The surface this binder covered was a largely hydrophobic helix face, with an exposed loop at one end and acidic side chains along its edge. It belonged to a nucleotidyltransferase domain protein from Actinomycetota.

The target sequence: MYPAAAHPACVRYDTHMTSREAIRRLNRDRKKLRALHVLHIAVFGSTARDEATPHSDVDLLVEFEPGAPVGLFAYVRLLDHLADVMNSRIDLATPGALRPEMRDEIMAEAIRAF

The starting 78-residue minibinder: NKILDELEKARKNKDAEGLQKVLNELIKYAQSTGLYKSSEVRKAIEVLKKIFGSPENIDIEEFASYLRELYDYLMSLQ

The two are predicted to dock like this:
Amino acid sequence: MYPAAAHPACVRYDTHMTSREAIRRLNRDRKKLRALHVLHIAVFGSTARDEATPHSDVDLLVEFEPGAPVGLFAYVRLLDHLADVMNSRIDLATPGALRPEMRDEIMAEAIRAF
Amino acid sequence: NKILDELEKARKNKDAEGLQKVLNELIKYAQSTGLYKSSEVRKAIEVLKKIFGSPENIDIEEFASYLRELYDYLMSLQ
Repeated sequence: MYPAAAHPACVRYDTHMTSREAIRRLNRDRKKLRALHVLHIAVFGSTARDEATPHSDVDLLVEFEPGAPVGLFAYVRLLDHLADVMNSRIDLATPGALRPEMRDEIMAEAIRAF
Repeated sequence: NKILDELEKARKNKDAEGLQKVLNELIKYAQSTGLYKSSEVRKAIEVLKKIFGSPENIDIEEFASYLRELYDYLMSLQ
């Protein structure tokens, strides 16, 4: 019938987010992200290192246009939108919110989509 | 009232710790009133924690503005 020796214990892991796929999705959505005042966006963390698991959040580093009127709930809406784009839980950070001791490491590993 | 008075005082005094106290009070208010069940309220609180969780380089006016947005939203749900 099927790979009987391994069924149903042959668990196929769901496709996890790779850095290349994350970047592709962000670039496909660039116009909408620009309309939400996103100047630059990058992937970091386990996704950037291609070490993500199915349970990993996708870590995104967002830089908004200077002076953009981004309020609290606009930020929440961006987070929801990105979760939909990535079909995953999203962890958003901005450069100013990074802890100083982590900043150099994150910036070195970050892969910029745009 | 008291939360708005504390918020304005902390903003005028450029008191980042005072703003953090206001955030904690808003969280307690949301928990005690059941508003913390709202996913929008929880997400807003998490955003505030992420953006303003590091005490270095805190933009006092931006933090106060976001806290006022959360306050107004919570009041709108009453």

The binder's third and fourth helices lay against the target's Leu72, Phe73, Tyr75 and Val76, while its Lys43 and Lys50 formed salt bridges with the target's Asp80 and Asp91. Every structure and outcome here came from computer prediction, with nothing measured at the bench. Mutations were made only in the binder, and each candidate was compared with the working design, the best so far.

The first candidate, Lys43 to Arg with Tyr66 to Ile, was predicted to diminish binding sharply. No reliable complex emerged. Arginine kept the positive charge, but isoleucine lacked the hydroxyl with which Tyr66 could hydrogen-bond to the target's Val70 backbone. Either mutation could have been responsible.

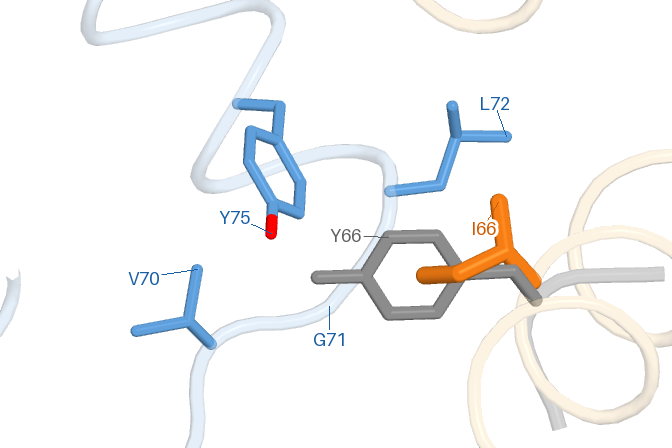
Tyr66 to Ile near the target's Val70, Gly71, Leu72 and Tyr75, with the old side chain gray, the new one orange and target residues blue. Dashes in these pictures mark polar contacts in a single prediction; a bond that most other predictions lack is treated as absent in the text.

Asn57 to Glu with Tyr66 to Trp was predicted to boost binding, and became the working design. Tryptophan gave up the Val70 hydrogen bond but covered the target's Tyr75 as well as Gly71 and Leu72. Loop position 57 made no lasting contact before or after, so the broader ring was the likelier contributor.

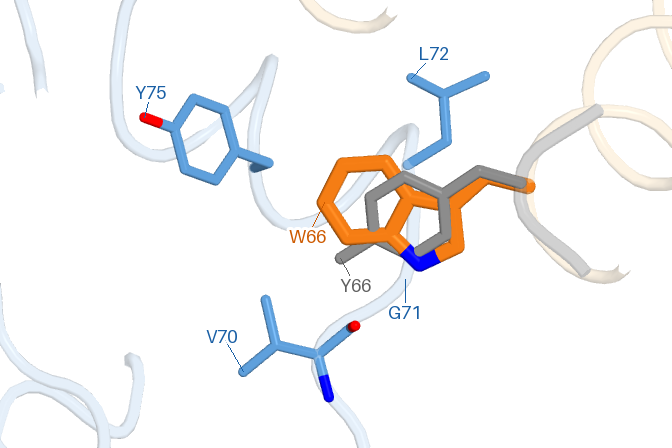
Tyr66 to Trp beside the target's Gly71, Leu72 and Tyr75.

Next came Lys43 to Ser and Leu48 to Trp, predicted to diminish binding greatly. The binder could not be placed with confidence. Serine could not replace the salt bridge to the target's Asp80, and tryptophan may have crowded the target's Leu72, where Leu48 had fitted.

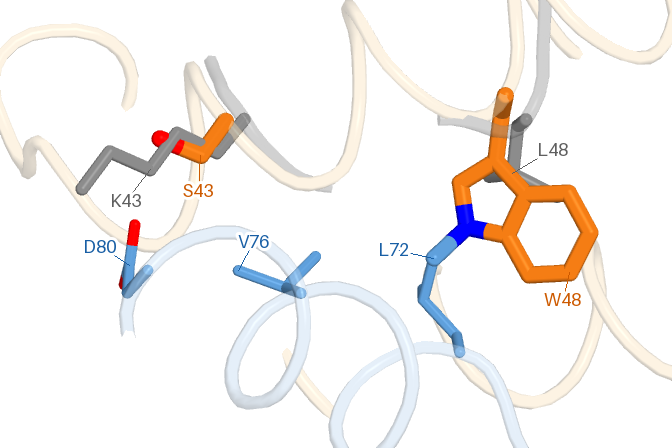
Lys43 to Ser and Leu48 to Trp near the target's Leu72, Val76 and Asp80.

Combining Glu40 to Tyr, Ala44 to Glu, Glu56 to Lys and Leu70 to Ala also diminished predicted binding steeply. Glu44 pressed a charge against the target's Leu72 and Phe73, probably a poor substitute for alanine's methyl. Position 40 lost touch with the target's Phe73, and position 56 with its Pro100.

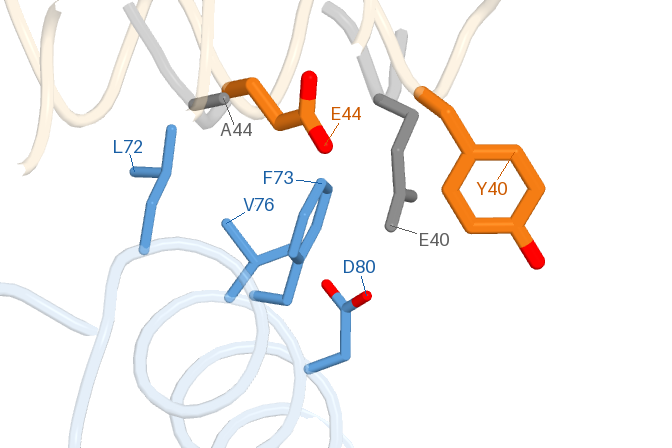
Ala44 to Glu and Glu40 to Tyr by the target's Leu72, Phe73 and Asp80.

Lys50 to Leu, Pro55 to Ile, Glu56 to Tyr and Glu69 to Gln were together predicted to diminish binding. The binder's loop gained contacts around the target's Ala97 and Arg99. However, the salt bridge to the target's Asp91 vanished and Gln69 no longer covered its Gly71 or Phe73, losses that may have outweighed the gains.

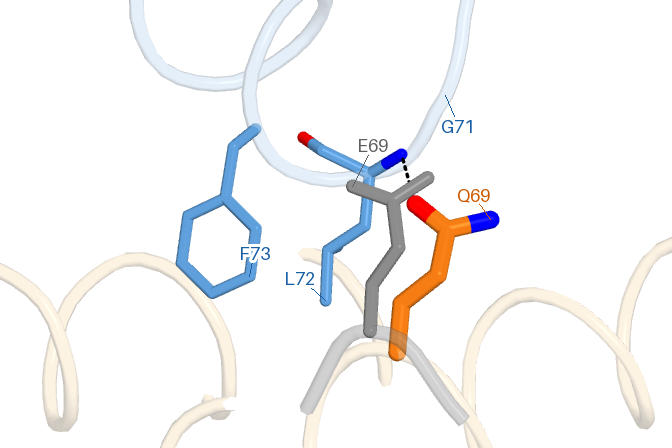
Glu69 to Gln beside the target's Gly71, Leu72 and Phe73.

With Ile51 to Phe and Glu56 to Tyr, the prediction was a boost in binding. Position 51, in the third helix, traded the target's Tyr75 for Ala97. Tyr56 lay against the target's Ala93, Ala97 and Leu98 and made a backbone hydrogen bond to Arg99. Binder residues 55 and 57 added backbone bonds too, suggesting that the loop had become a second anchor. Both mutations were kept.

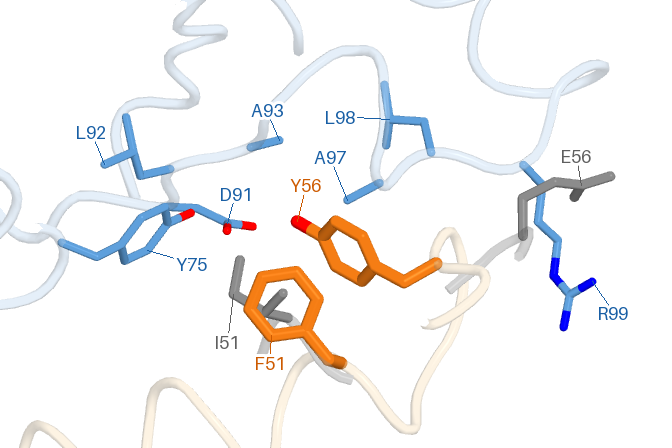
Glu56 to Tyr and Ile51 to Phe near the target's Tyr75, Ala93, Ala97, Leu98 and Arg99, with the old binder laid onto the new pose.

Lys43 to Glu with Leu70 to Trp was predicted to diminish binding heavily. Trp70 did settle against the target's Leu72 and Phe73, but Glu43 replaced a salt bridge with a like charge beside the target's Asp80. Repulsion was a plausible cause.

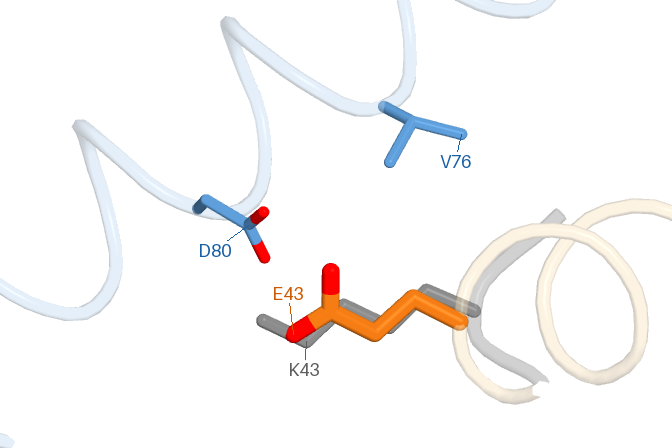
Lys43 to Glu near the target's Val76 and Asp80.

Predicted binding diminished with Pro55 to Glu and Trp66 to Ile. Glu55 kept its backbone bond to the target's Arg99, but left Leu98 and Met102 and approached the negative Asp91. In the fourth helix, the smaller Ile66 reached only the target's Leu72.

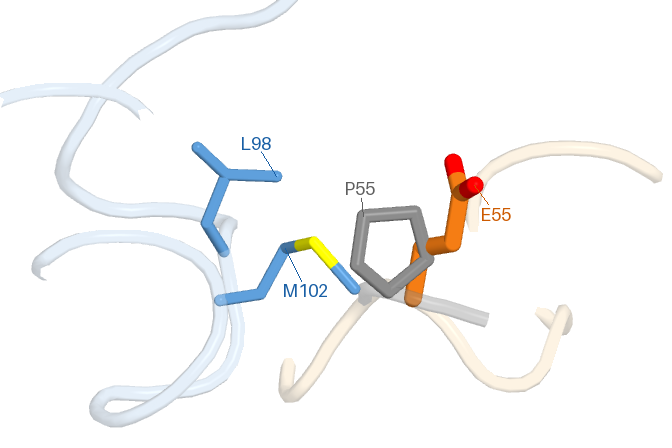
Pro55 to Glu by the target's Leu98 and Met102.

Phe51 to Ile with Tyr73 to Pro brought a large drop in predicted binding. Ile51 lost the target's Ala97, and the binder's Tyr56 lost its bond to Arg99. Pro73 still touched the target's Phe73, though proline, lacking a backbone NH, may have disturbed the fourth helix.

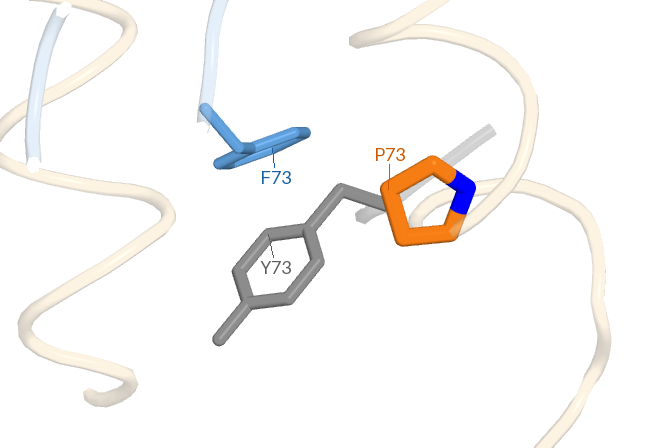
Tyr73 to Pro against the target's Phe73.

Phe51 to Val and Trp66 to Ile were predicted to diminish binding markedly. Val51 touched the target's Tyr75 instead of Ala97, while Ile66 lost Tyr75. With both aromatic rings gone the binder shifted, and its Pro55 parted from the target's Arg99 and Met102.

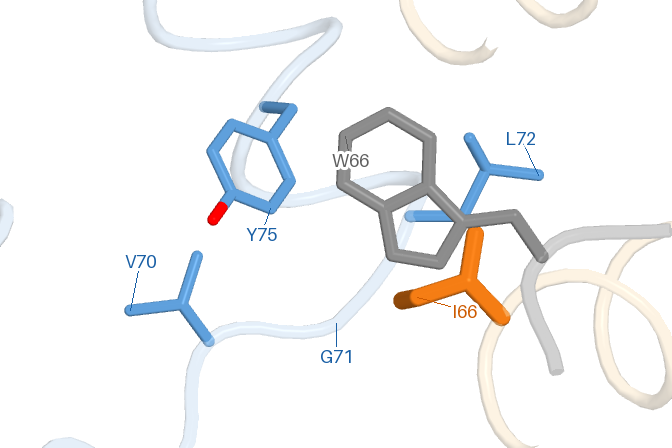
Trp66 to Ile near the target's Gly71, Leu72 and Tyr75.

Phe52 to Leu, Ser54 to Pro, Pro55 to Glu and Tyr73 to Lys were predicted to boost binding, and all entered the working design. Pro54 added a backbone hydrogen bond to the target's Arg99, and proline's rigidity may have steadied the loop. Glu55, now alongside Trp66, kept position 55's contacts with the target's Arg99 and Met102. Lys73 still met the target's Phe73, and position 52 stayed off the interface. No single mutation could be credited.

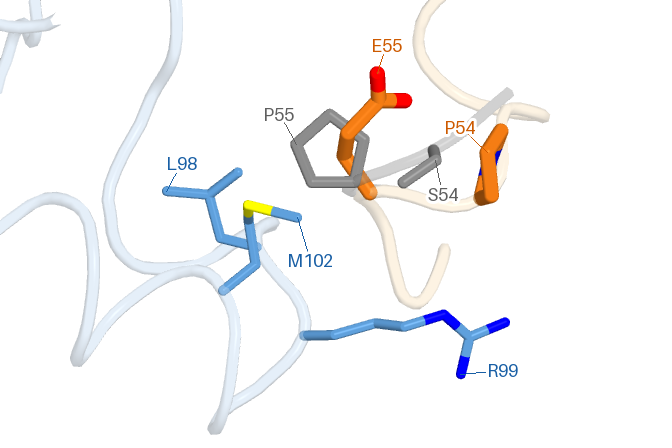
Pro55 to Glu and Ser54 to Pro by the target's Leu98, Arg99 and Met102.

Lys50 to Tyr, Phe51 to Leu, Pro54 to Gln and Tyr56 to Asp diminished predicted binding severely. Tyr50 offered the target's Asp91 a hydrogen bond in place of a salt bridge, Leu51 lost contact, and Asp56 sat near the target's similarly charged Glu101. The loop's backbone bonds to the target's Ala97 and Arg99 all disappeared.

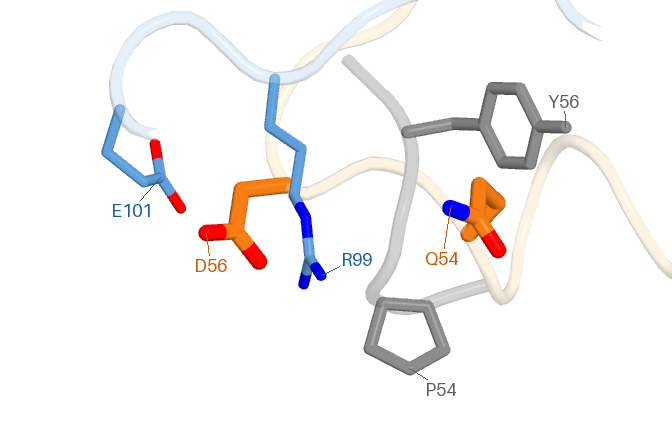
Tyr56 to Asp and Pro54 to Gln near the target's Arg99 and Glu101, with the old binder laid onto the new pose.

For Ala44 to Val, Glu55 to Leu, Tyr56 to Gln and Lys73 to Tyr, predicted binding was greatly diminished. Three positions kept their partners, but Gln56 no longer covered the target's Ala97 and Leu98, and the binder's Phe51 lost Tyr75 and Ala97. Since the backbone bonds at 55 and 56 survived, they seemed insufficient without nonpolar packing.

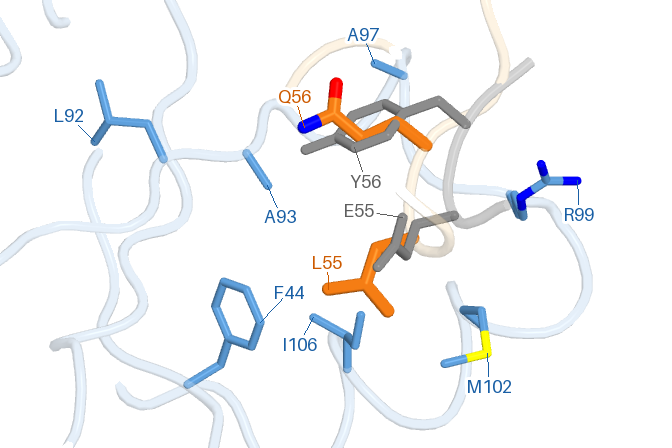
Glu55 to Leu and Tyr56 to Gln near the target's Ala93, Ala97, Arg99 and Met102.

Lys43 to Thr, Tyr56 to Thr, Glu57 to Trp and Glu69 to Ile were predicted to diminish binding. Salt bridges from position 43 to the target's Asp80 and from 57 to its Arg99 were lost. Thr56 only grazed the target, and Ile69 could not hydrogen-bond to its Leu72 backbone. Trp57's contact with the target's Pro100 apparently did not compensate.

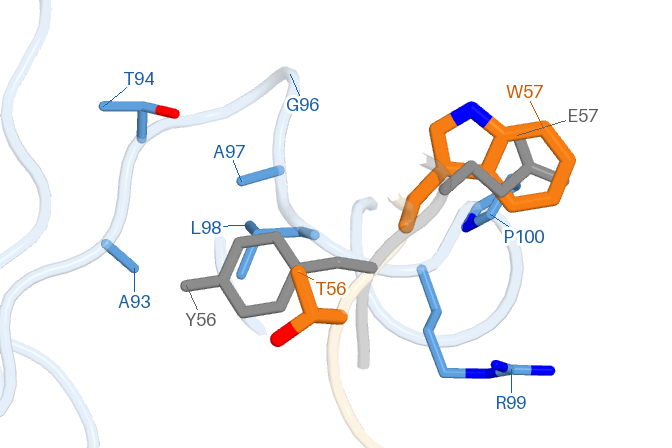
Glu57 to Trp and Tyr56 to Thr along the target's Ala97, Leu98, Arg99 and Pro100.

Leu48 to Glu, Glu55 to Arg, Tyr56 to Trp and Leu70 to Asn were predicted to diminish binding drastically. Without a dependable model of the complex, contacts could not explain this. A charge at 48, facing the target's hydrophobic Leu72, was one possible cause.

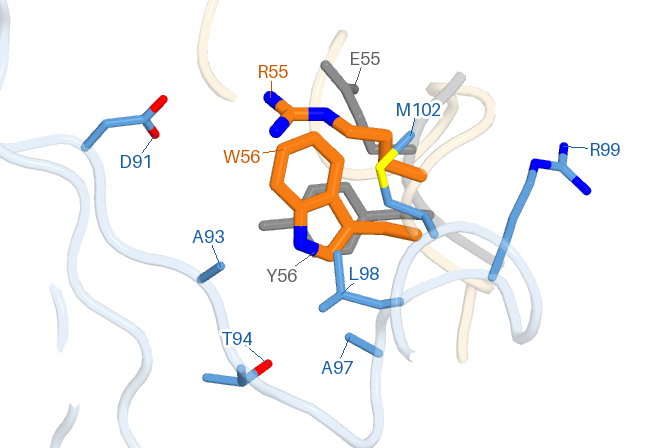
Tyr56 to Trp and Glu55 to Arg near the target's Ala97, Leu98, Arg99 and Met102, with the variant laid onto the earlier design's pose.

Val47 to Glu, Leu48 to Ile, Lys50 to Tyr and Tyr56 to Leu also diminished predicted binding by a wide margin. Ile48 still met the target's Leu72, but the charged Glu47 did not, and Tyr50 gave up the salt bridge to Asp91. Leu56 preserved the packing on the target's Ala97 and Leu98, yet positions 55 and 56 both lost their bonds to Arg99.

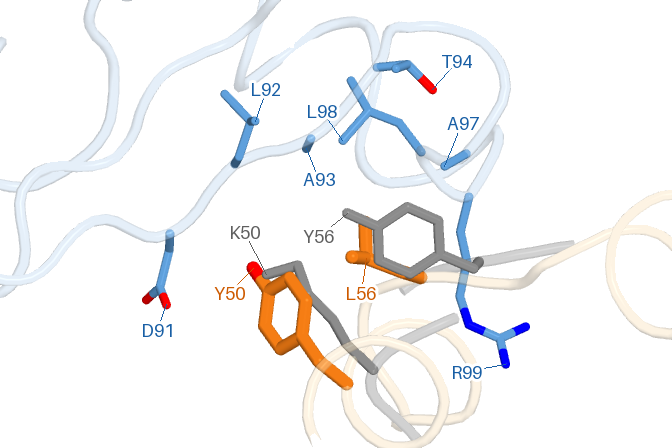
Tyr56 to Leu and Lys50 to Tyr near the target's Asp91, Ala97, Leu98 and Arg99.

The best design overall was therefore the eleventh candidate, with a confidently modelled interface and far better predicted binding than the start. It carried Phe51, Leu52, Pro54, Glu55, Tyr56, Glu57, Trp66 and Lys73.

Its sequence: NKILDELEKARKNKDAEGLQKVLNELIKYAQSTGLYKSSEVRKAIEVLKKFLGPEYEIDIEEFASWLRELYDKLMSLQ

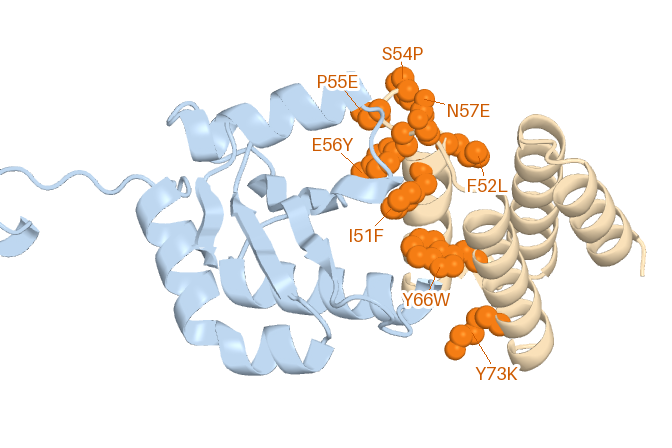
The final complex, with the target pale blue, the binder pale orange and side chains that differ from the start as orange spheres.

So what did this target want? Mutations always came in groups, so each preference was an inference. Over the target's Leu72, Phe73 and Tyr75, the predictions favored small or aliphatic side chains at binder positions 44, 47 and 48, a broad tryptophan at 66, and Glu69 bonding to the Leu72 backbone. They favored lysines at 43 and 50, facing the target's Asp80 and Asp91. Around the target's Ala97, Leu98 and Arg99, they favored Phe51 and Tyr56 for packing, backbone hydrogen bonds from residues 54 to 57, and Glu57 for a salt bridge. They went against charges at 44, 47 and 48, acids facing the target's Asp80 or Glu101, proline within the fourth helix, and smaller replacements for the rings at 51, 56 and 66.